# Side-chain swaps in a minibinder against a KANL3/Tex30 hydrolase-like domain

The target is the KANL3/Tex30 alpha/beta hydrolase-like domain-containing protein.

Target sequence: MTLLIDGKVEKGIIVLAHGAGAGADHPFMETFAKGLAAAGFQVIRFNFPYMEKRKEDGRKRPPDRAPKLLEAYENVVRSIPETDKPLIIGGKSMGGRIASMLAAENKSLKIDGLVCLGYPFHAPGKPDRIRTEHFPDISVPTLIVQGERDPFGGTNLLEGQTLPGNFTVHWAPDGNHDLTPRKASGHTQQGNWEAAMKAIAAFADKLQD

Starting binder sequence: SELEELKEIHEALKEAKSELDLDLLLAYIIKYGFSVDFLLSPDFQSFAKDFTKKMRKFDPNFKFPHVLKELLKQAEQ

Modelled complex:
């Protein structure tokens, strides 16, 4: 498994998994990795197995089944040399959901925090079936970075939800699933992404002694 | 092609064993960006019927037309 590594372990390590349709080198993933590296973190990106195959031969593929995605993420976490600095796992959309399940289910992994970028609370058009049943089992501090207009769950959804006390939400103004606002909003993608990276860095700073 | 990609997605549907597997596949469909014409085609409608049948084993109230409405909005933007 090939790792993309940015920065050094100054303040901590952040592992970021990609979403269903784009790999570790997509501009969203690269921008966040470079920005968090500039903030003093080592950022580790990887491709899930189905995406690694796509990078090798150029053919689009549906995601692997969940057990294979979970195993791949776990293997990356276990490959990281031990450090006295915080270890944060997370990812974009699907990648964040897999990280959240790993944080809930695998107590042998020493994980200090979780960050989800555009958590997929529900399928678009199906707000009545919410994918949060494992959240109470996540004991680490957790940051959800979410667009206000995310079709997978925005401000309207979360007004009616109670998240565990160790969860914090950073809202990207007028943001969609990629935290991208509409032109008329007066916000920009660059501004929303920069504010999100600052929120992640501040969250991660609080995990240090 | 869109048809070739749908065939791969349909094969993945046959392999799916959990609600999470189906959620991951649906997320991929949304991100793939099928055209409006293809989303309305008989081929896609046949897939949607099979997906719904399998998803209803986990979510008895699942209705693909709600998801399709969102896909069509994205395809027109």
């Amino acid at each position: 498994m090939t790792l993309l590594i940015d920065g050094k372990v100054e303040k901590g390590i952040i592992v970021l998994a990609h979403g269903a349709g784009a790999g570790a080198d997509h501009p969203f993933m690269e921008t966040f990795a470079k920005g968090l590296a500039a903030a003093g973190f080592q950022v580790i990106r990887f491709n899930f197995p189905y995406m690694e195959k796509r990078k090798e031969d150029g053919r689009k593929r549906p995601p692997d089944r969940a057990p294979k995605l979970l195993e791949a993420y776990e293997n990356v976490v276990r490959s990281i040399p031990e450090t006295d600095k915080p270890l944060i796992i997370g990812g974009k959309s699907m990648g964040g959901r897999i990280a959240s399940m790993l944080a809930a289910e695998n107590k042998s992994l020493k994980i200090d925090g979780l960050v989800c970028l555009g958590y997929p609370f529900h399928a678009p058009g199906k707000p009545d079936r919410i994918r949060t049943e494992h959240f109470p089992d996540i004991s680490v501090p957790t940051l959800i970075v979410q667009g206000e207009r995310d079709p997978f769950g925005g401000t309207n959804l979360l007004e009616g939800q109670t998240l565990p006390g160790n969860f914090t939400v950073h809202w990207a103004p007028d943001g969609n699933h990629d935290l991208t606002p509409r032109k008329a909003s007066g916000h920009t993608q660059q501004g929303n992404w920069e504010a999100a990276m600052k929120a992640i860095a501040a969250f991660a700073d609080k995990l240090q002694d | 092609s869109e048809l070739e990609e749908l065939k791969e997605i349909h094969e993945a549907l046959k392999e799916a064993k959990s609600e999470l597997d189906l959620d991951l596949l649906l997320a991929y469909i949304i991100k793939y960006g099928f055209s409006v014409d293809f989303l309305l085609s008989p081929d896609f409608q046949s897939f949607a019927k099979d997906f719904t049948k399998k998803m209803r084993k986990f979510d008895p109230n699942f209705k693909f037309p709600h998801v399709l409405k969102e896909l069509l909005k994205q395809a027109e933007q």

All structures and outcomes here are computed, and none has been tested by experiment.

## A27F and E70L

Relative to the starting design, which serves as the first reference, this pair is computed to be strongly unfavorable. Binder Ala27, in helix 2, only grazes target Ala20, while Glu70, in helix 5, rests on target Pro124. The variant cannot be placed confidently on the target, so its contacts offer no explanation.

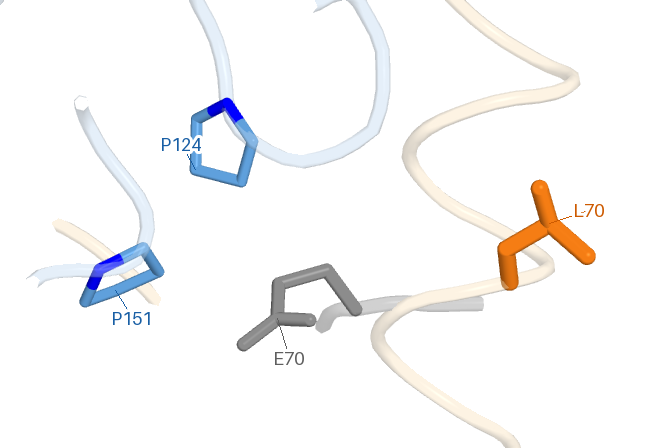
E70L overlaid on the reference pose near target Pro124 and Pro151, with the old side chain gray, the new one orange and target residues blue. These views use one predicted model apiece and draw its polar contacts as dashes; the text counts only contacts that most of the models share.

## A27F and Y32Q

Combining A27F with Y32Q is computed to be favorable, and this variant becomes the reference. Phe27 reaches target Pro120, His122, Ala123 and Phe152, loop residues whose rings and nonpolar surfaces suit an aromatic partner. Gln32 largely gives up the tyrosine's contact with target Lys60, which now forms a salt bridge with binder Glu5. The new packing plausibly helps, but neither swap is isolated. The previous result may therefore reflect E70L or the absence of Y32Q.

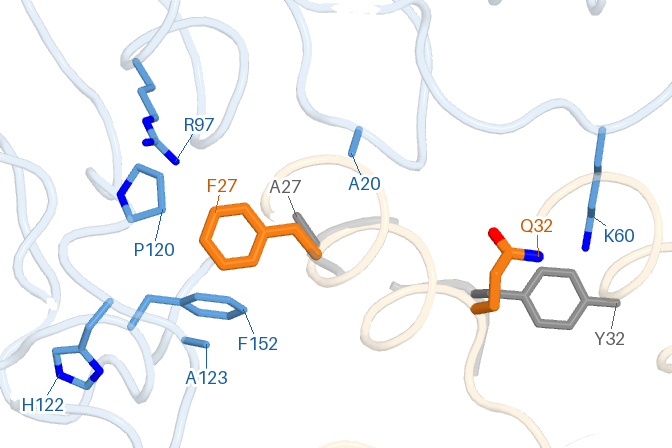
A27F and Y32Q with target Ala20, Lys60, Pro120, His122, Ala123 and Phe152.

## L24E

L24E is computed to be unfavorable. Binder Leu24, in helix 2, lies against target Pro63, Ala66 and Met94. Glutamate keeps Met94 and forms a salt bridge with target Arg97, but loses the proline and alanine. The ion pair probably cannot repay the cost of putting a charge in largely nonpolar surroundings.

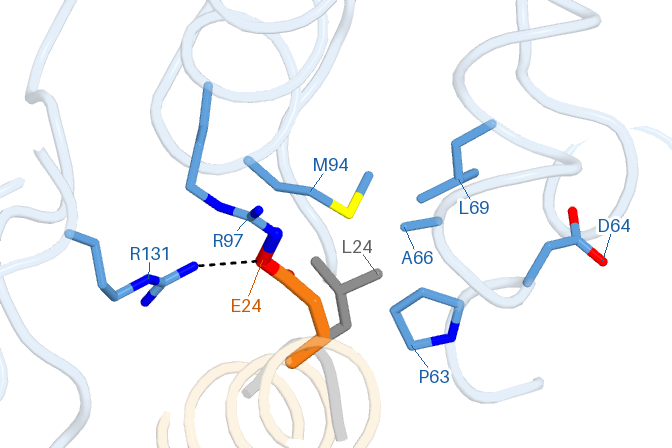
L24E with target Pro63, Ala66, Met94 and Arg97.

## L20F

The computed effect of L20F is favorable, and the swap is carried forward. Binder Leu20, a turn earlier in helix 2, contacts target Ala66, Arg97 and Met101. Phenylalanine retains these and extends to Met94 and Ile98, which suggests that fuller coverage of this hydrophobic helical surface helps.

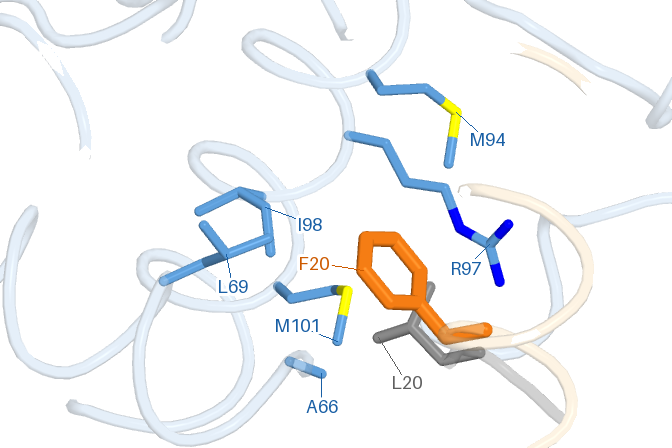
L20F with target Ala66, Met94, Arg97, Ile98 and Met101.

## E5N and Y28W

Together, E5N and Y28W are computed to be strongly unfavorable. In helix 1, neutral Asn5 loses the glutamate's salt bridge to target Lys60. Binder Trp28 keeps the tyrosine's packing on target Ala20, Arg61, Pro62 and Pro63 and its hydrogen bond to the Arg61 backbone, and adds Lys60. Binder Glu19 also separates from target Arg131. Lost charge pairing may contribute, although the bulkier ring cannot be excluded.

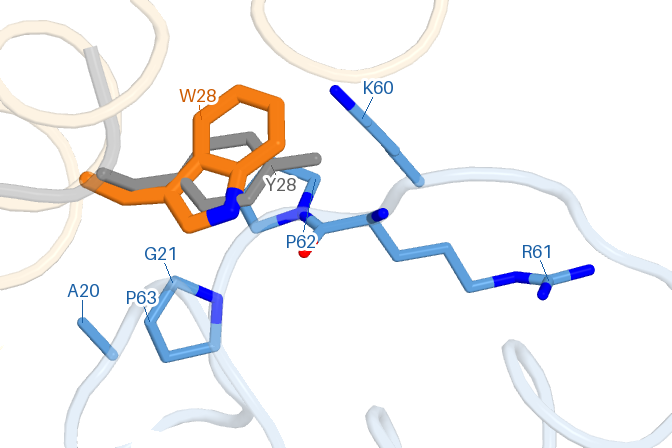
Y28W with target Ala20, Lys60, Arg61, Pro62 and Pro63.

## D59W and E70I

The D59W and E70I variant is computed to be unfavorable. Binder Asp59, in a loop, forms salt bridges with target Lys126 and Arg129, whereas tryptophan can only lie against them. Ile70 keeps target Pro124 but loses the glutamate's contact with Phe152. Removing an acid from between basic residues is a likely cost, though either swap could be responsible.

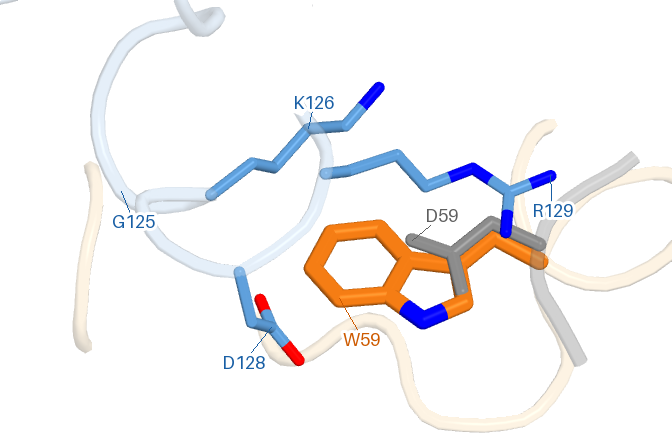
D59W with target Lys126 and Arg129.

## E5L

On its own, E5L is computed to be unfavorable. Binder Leu5 still touches target Lys60 but cannot form the glutamate's salt bridge. As with the earlier asparagine, the result suggests that the negative charge matters here.

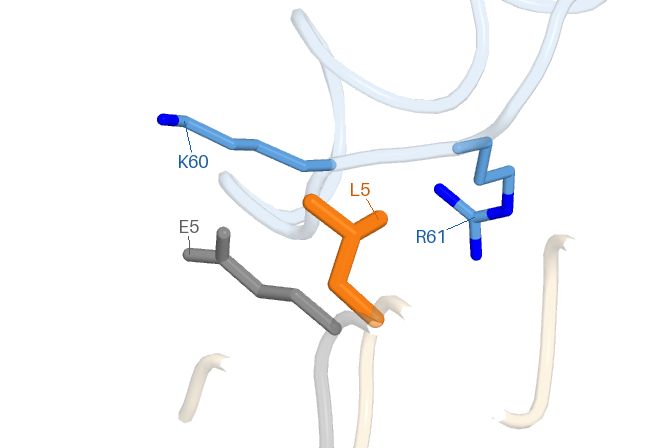
E5L beside target Lys60 and Arg61.

## D21G and V67I

A strongly unfavorable outcome is computed for D21G with V67I. Binder Asp21 forms a salt bridge with target Arg65 and a hydrogen bond to the Ala66 backbone, while Val67, in helix 5, only brushes target Pro124 and Gly125. No reliable pose emerges for the variant. Glycine removes the carboxylate and may loosen helix 2, but that explanation is conjecture.

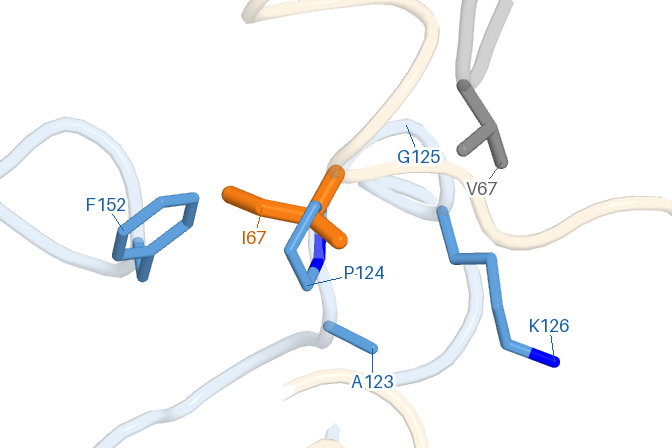
V67I overlaid on the reference pose near target Pro124 and Gly125.

## F58W and D59N

F58W with D59N is computed to be strongly unfavorable. At the end of helix 4, Trp58 preserves the phenylalanine's backbone hydrogen bond to target Arg129. Binder Asn59 exchanges the salt bridges to Lys126 and Arg129 for a hydrogen bond to target Asp128. Asparagine is about the size of aspartate, which points to charge, although the tryptophan may also be costly.

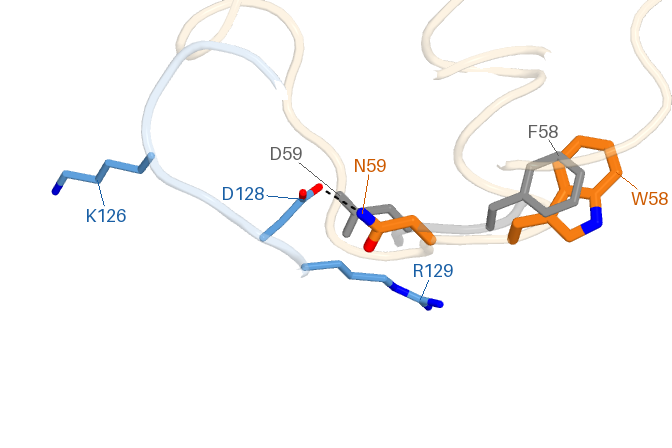
F58W and D59N with target Lys126, Asp128 and Arg129.

## D59Y and V67T

These swaps are also computed to be strongly unfavorable. Binder Tyr59 rests on target Arg129 and hydrogen bonds to it, but the aspartate's salt bridges are gone. Thr67 makes no consistent target contact, the binder shifts, and its Glu19 parts from target Arg131. Each replacement of Asp59 thus accompanies a poorer prediction, though always alongside a second swap.

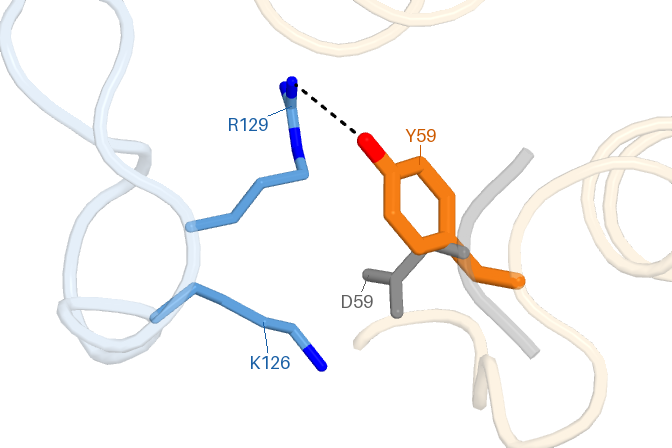
D59Y with target Lys126 and Arg129.

## F20V and L24F

The pairing of F20V and L24F is computed to be favorable and becomes the reference. Binder Val20 keeps target Ala66, Arg97 and Met101 but releases Met94 and Ile98. Phe24 gives up the leucine's contacts with target Ala20 and Pro63 and sits against Leu69, Met94, Arg97 and Ile98. In effect, the ring moves one helical turn and may cover the hydrophobic patch better from there. The separate contributions are unresolved.

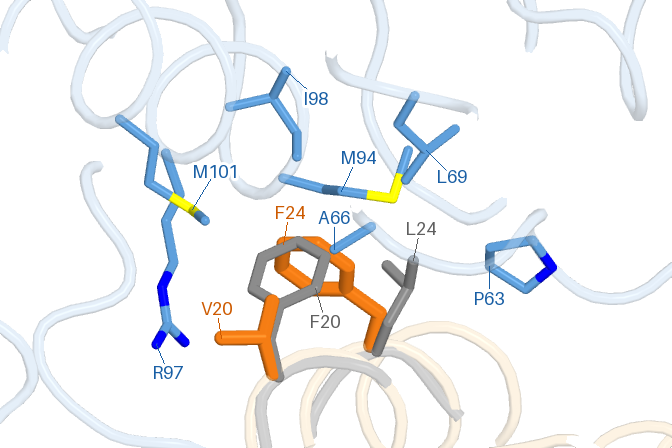
F20V and L24F with target Ala66, Leu69, Met94, Arg97, Ile98 and Met101.

## A12R and D21E

Introducing A12R and D21E is computed to be unfavorable. In helix 1, Arg12 keeps the alanine's contact with target Pro62 and adds hydrogen bonds to the Pro62 and Pro63 backbone. Binder Glu21 retains the hydrogen bond to target Ala66 and pairs with Arg65. These local gains do not explain the outcome. Losses elsewhere, including the salt bridge from binder Glu19 to target Lys126, may offset them.

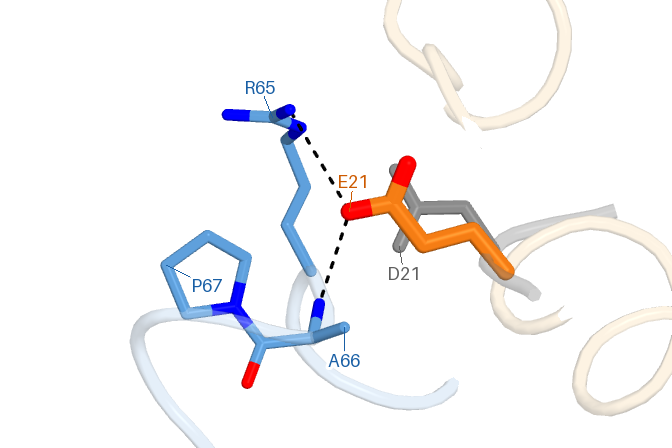
D21E with target Arg65, Ala66 and Pro67.

## F24W

Enlarging the ring with F24W is computed to be unfavorable. Binder Trp24 keeps target Met94 and Arg97 but trades Leu69 and Ile98 for Pro63 and Pro120. Binder Val20 also loses target Ala66 and Arg97. The indole may be too large to sit as phenylalanine does.

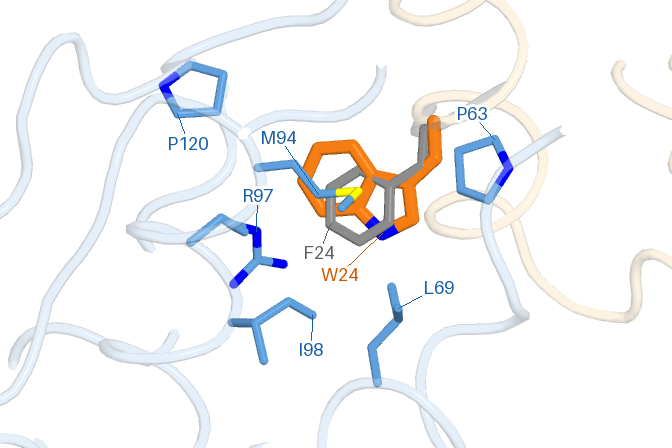
F24W with target Pro63, Leu69, Met94, Arg97, Ile98 and Pro120.

## F24Y

F24Y is computed to be roughly neutral, so the reference keeps Phe24. Tyrosine retains target Leu69 and Met94, exchanges Arg97 and Ile98 for Ala20, Tyr50 and Pro63, and hydrogen bonds to Tyr50. Meanwhile, binder Lys31 loses its salt bridge to target Asp178. The hydroxyl finds a partner, but gains and losses appear to cancel.

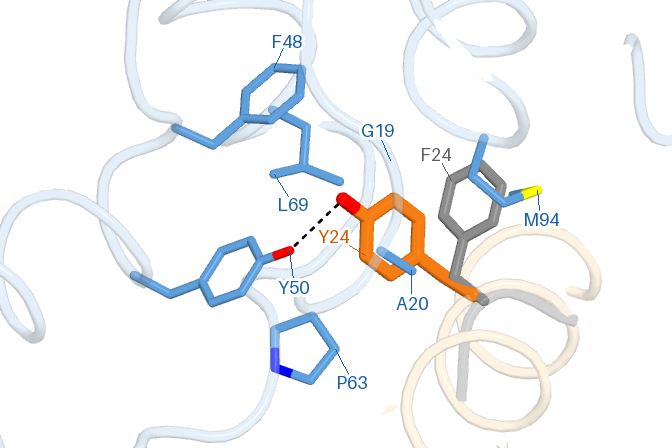
F24Y with target Ala20, Tyr50, Pro63, Leu69 and Met94.

## V20L and H66N

Little change is computed for V20L with H66N, and neither is retained. Binder Leu20 touches target Ala66, Arg97 and Met101, just as valine does. In helix 5, Asn66 preserves the histidine's contact with target Gly125. With Phe24 present, either aliphatic side chain seems adequate at position 20.

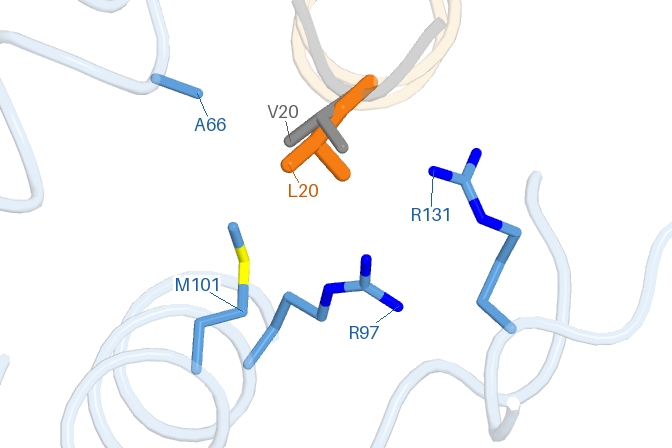
V20L with target Ala66, Arg97 and Met101.

## What the target wants from a binder

The best design carries L20V, L24F, A27F and Y32Q relative to the start. It is computed to be far more favorable than the starting design, and its predicted interface is confident.

Final binder sequence: SELEELKEIHEALKEAKSEVDLDFLLFYIIKQGFSVDFLLSPDFQSFAKDFTKKMRKFDPNFKFPHVLKELLKQAEQ

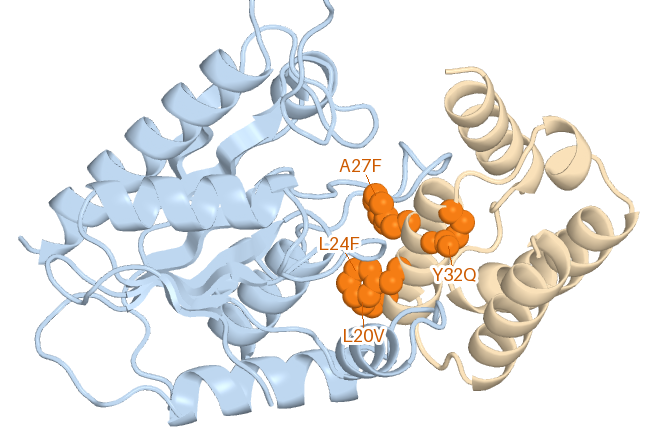
The final complex, with the target pale blue, the binder pale orange and side chains that differ from the start as orange spheres.

The predictions favor a hydrophobic face on binder helix 2. Position 24 suits phenylalanine against target Leu69, Met94, Arg97 and Ile98, with tyrosine about equivalent and valine or leucine beside it at position 20. Binder Phe27 covers the target's Pro120 to Pro124 loop and Phe152, though its benefit is seen only together with Gln32. Binder Tyr28 lies along target Arg61 to Pro63.

Around this core, the predictions favor acids facing the target's basic residues. Binder Glu5 pairs with Lys60, Glu8 with Arg59, and Glu19, Asp23 and Asp59 with the group formed by Arg97, Lys126, Arg129 and Arg131. Binder Asp21 hydrogen bonds to the target's Ala66 backbone.

Single swaps argue against glutamate or tryptophan at binder position 24 and against trading Glu5 for leucine. Paired swaps argue, less directly, against replacing Asp21, Asp59 or Glu70. An added hydrogen bond or salt bridge does not by itself ensure a better predicted interface.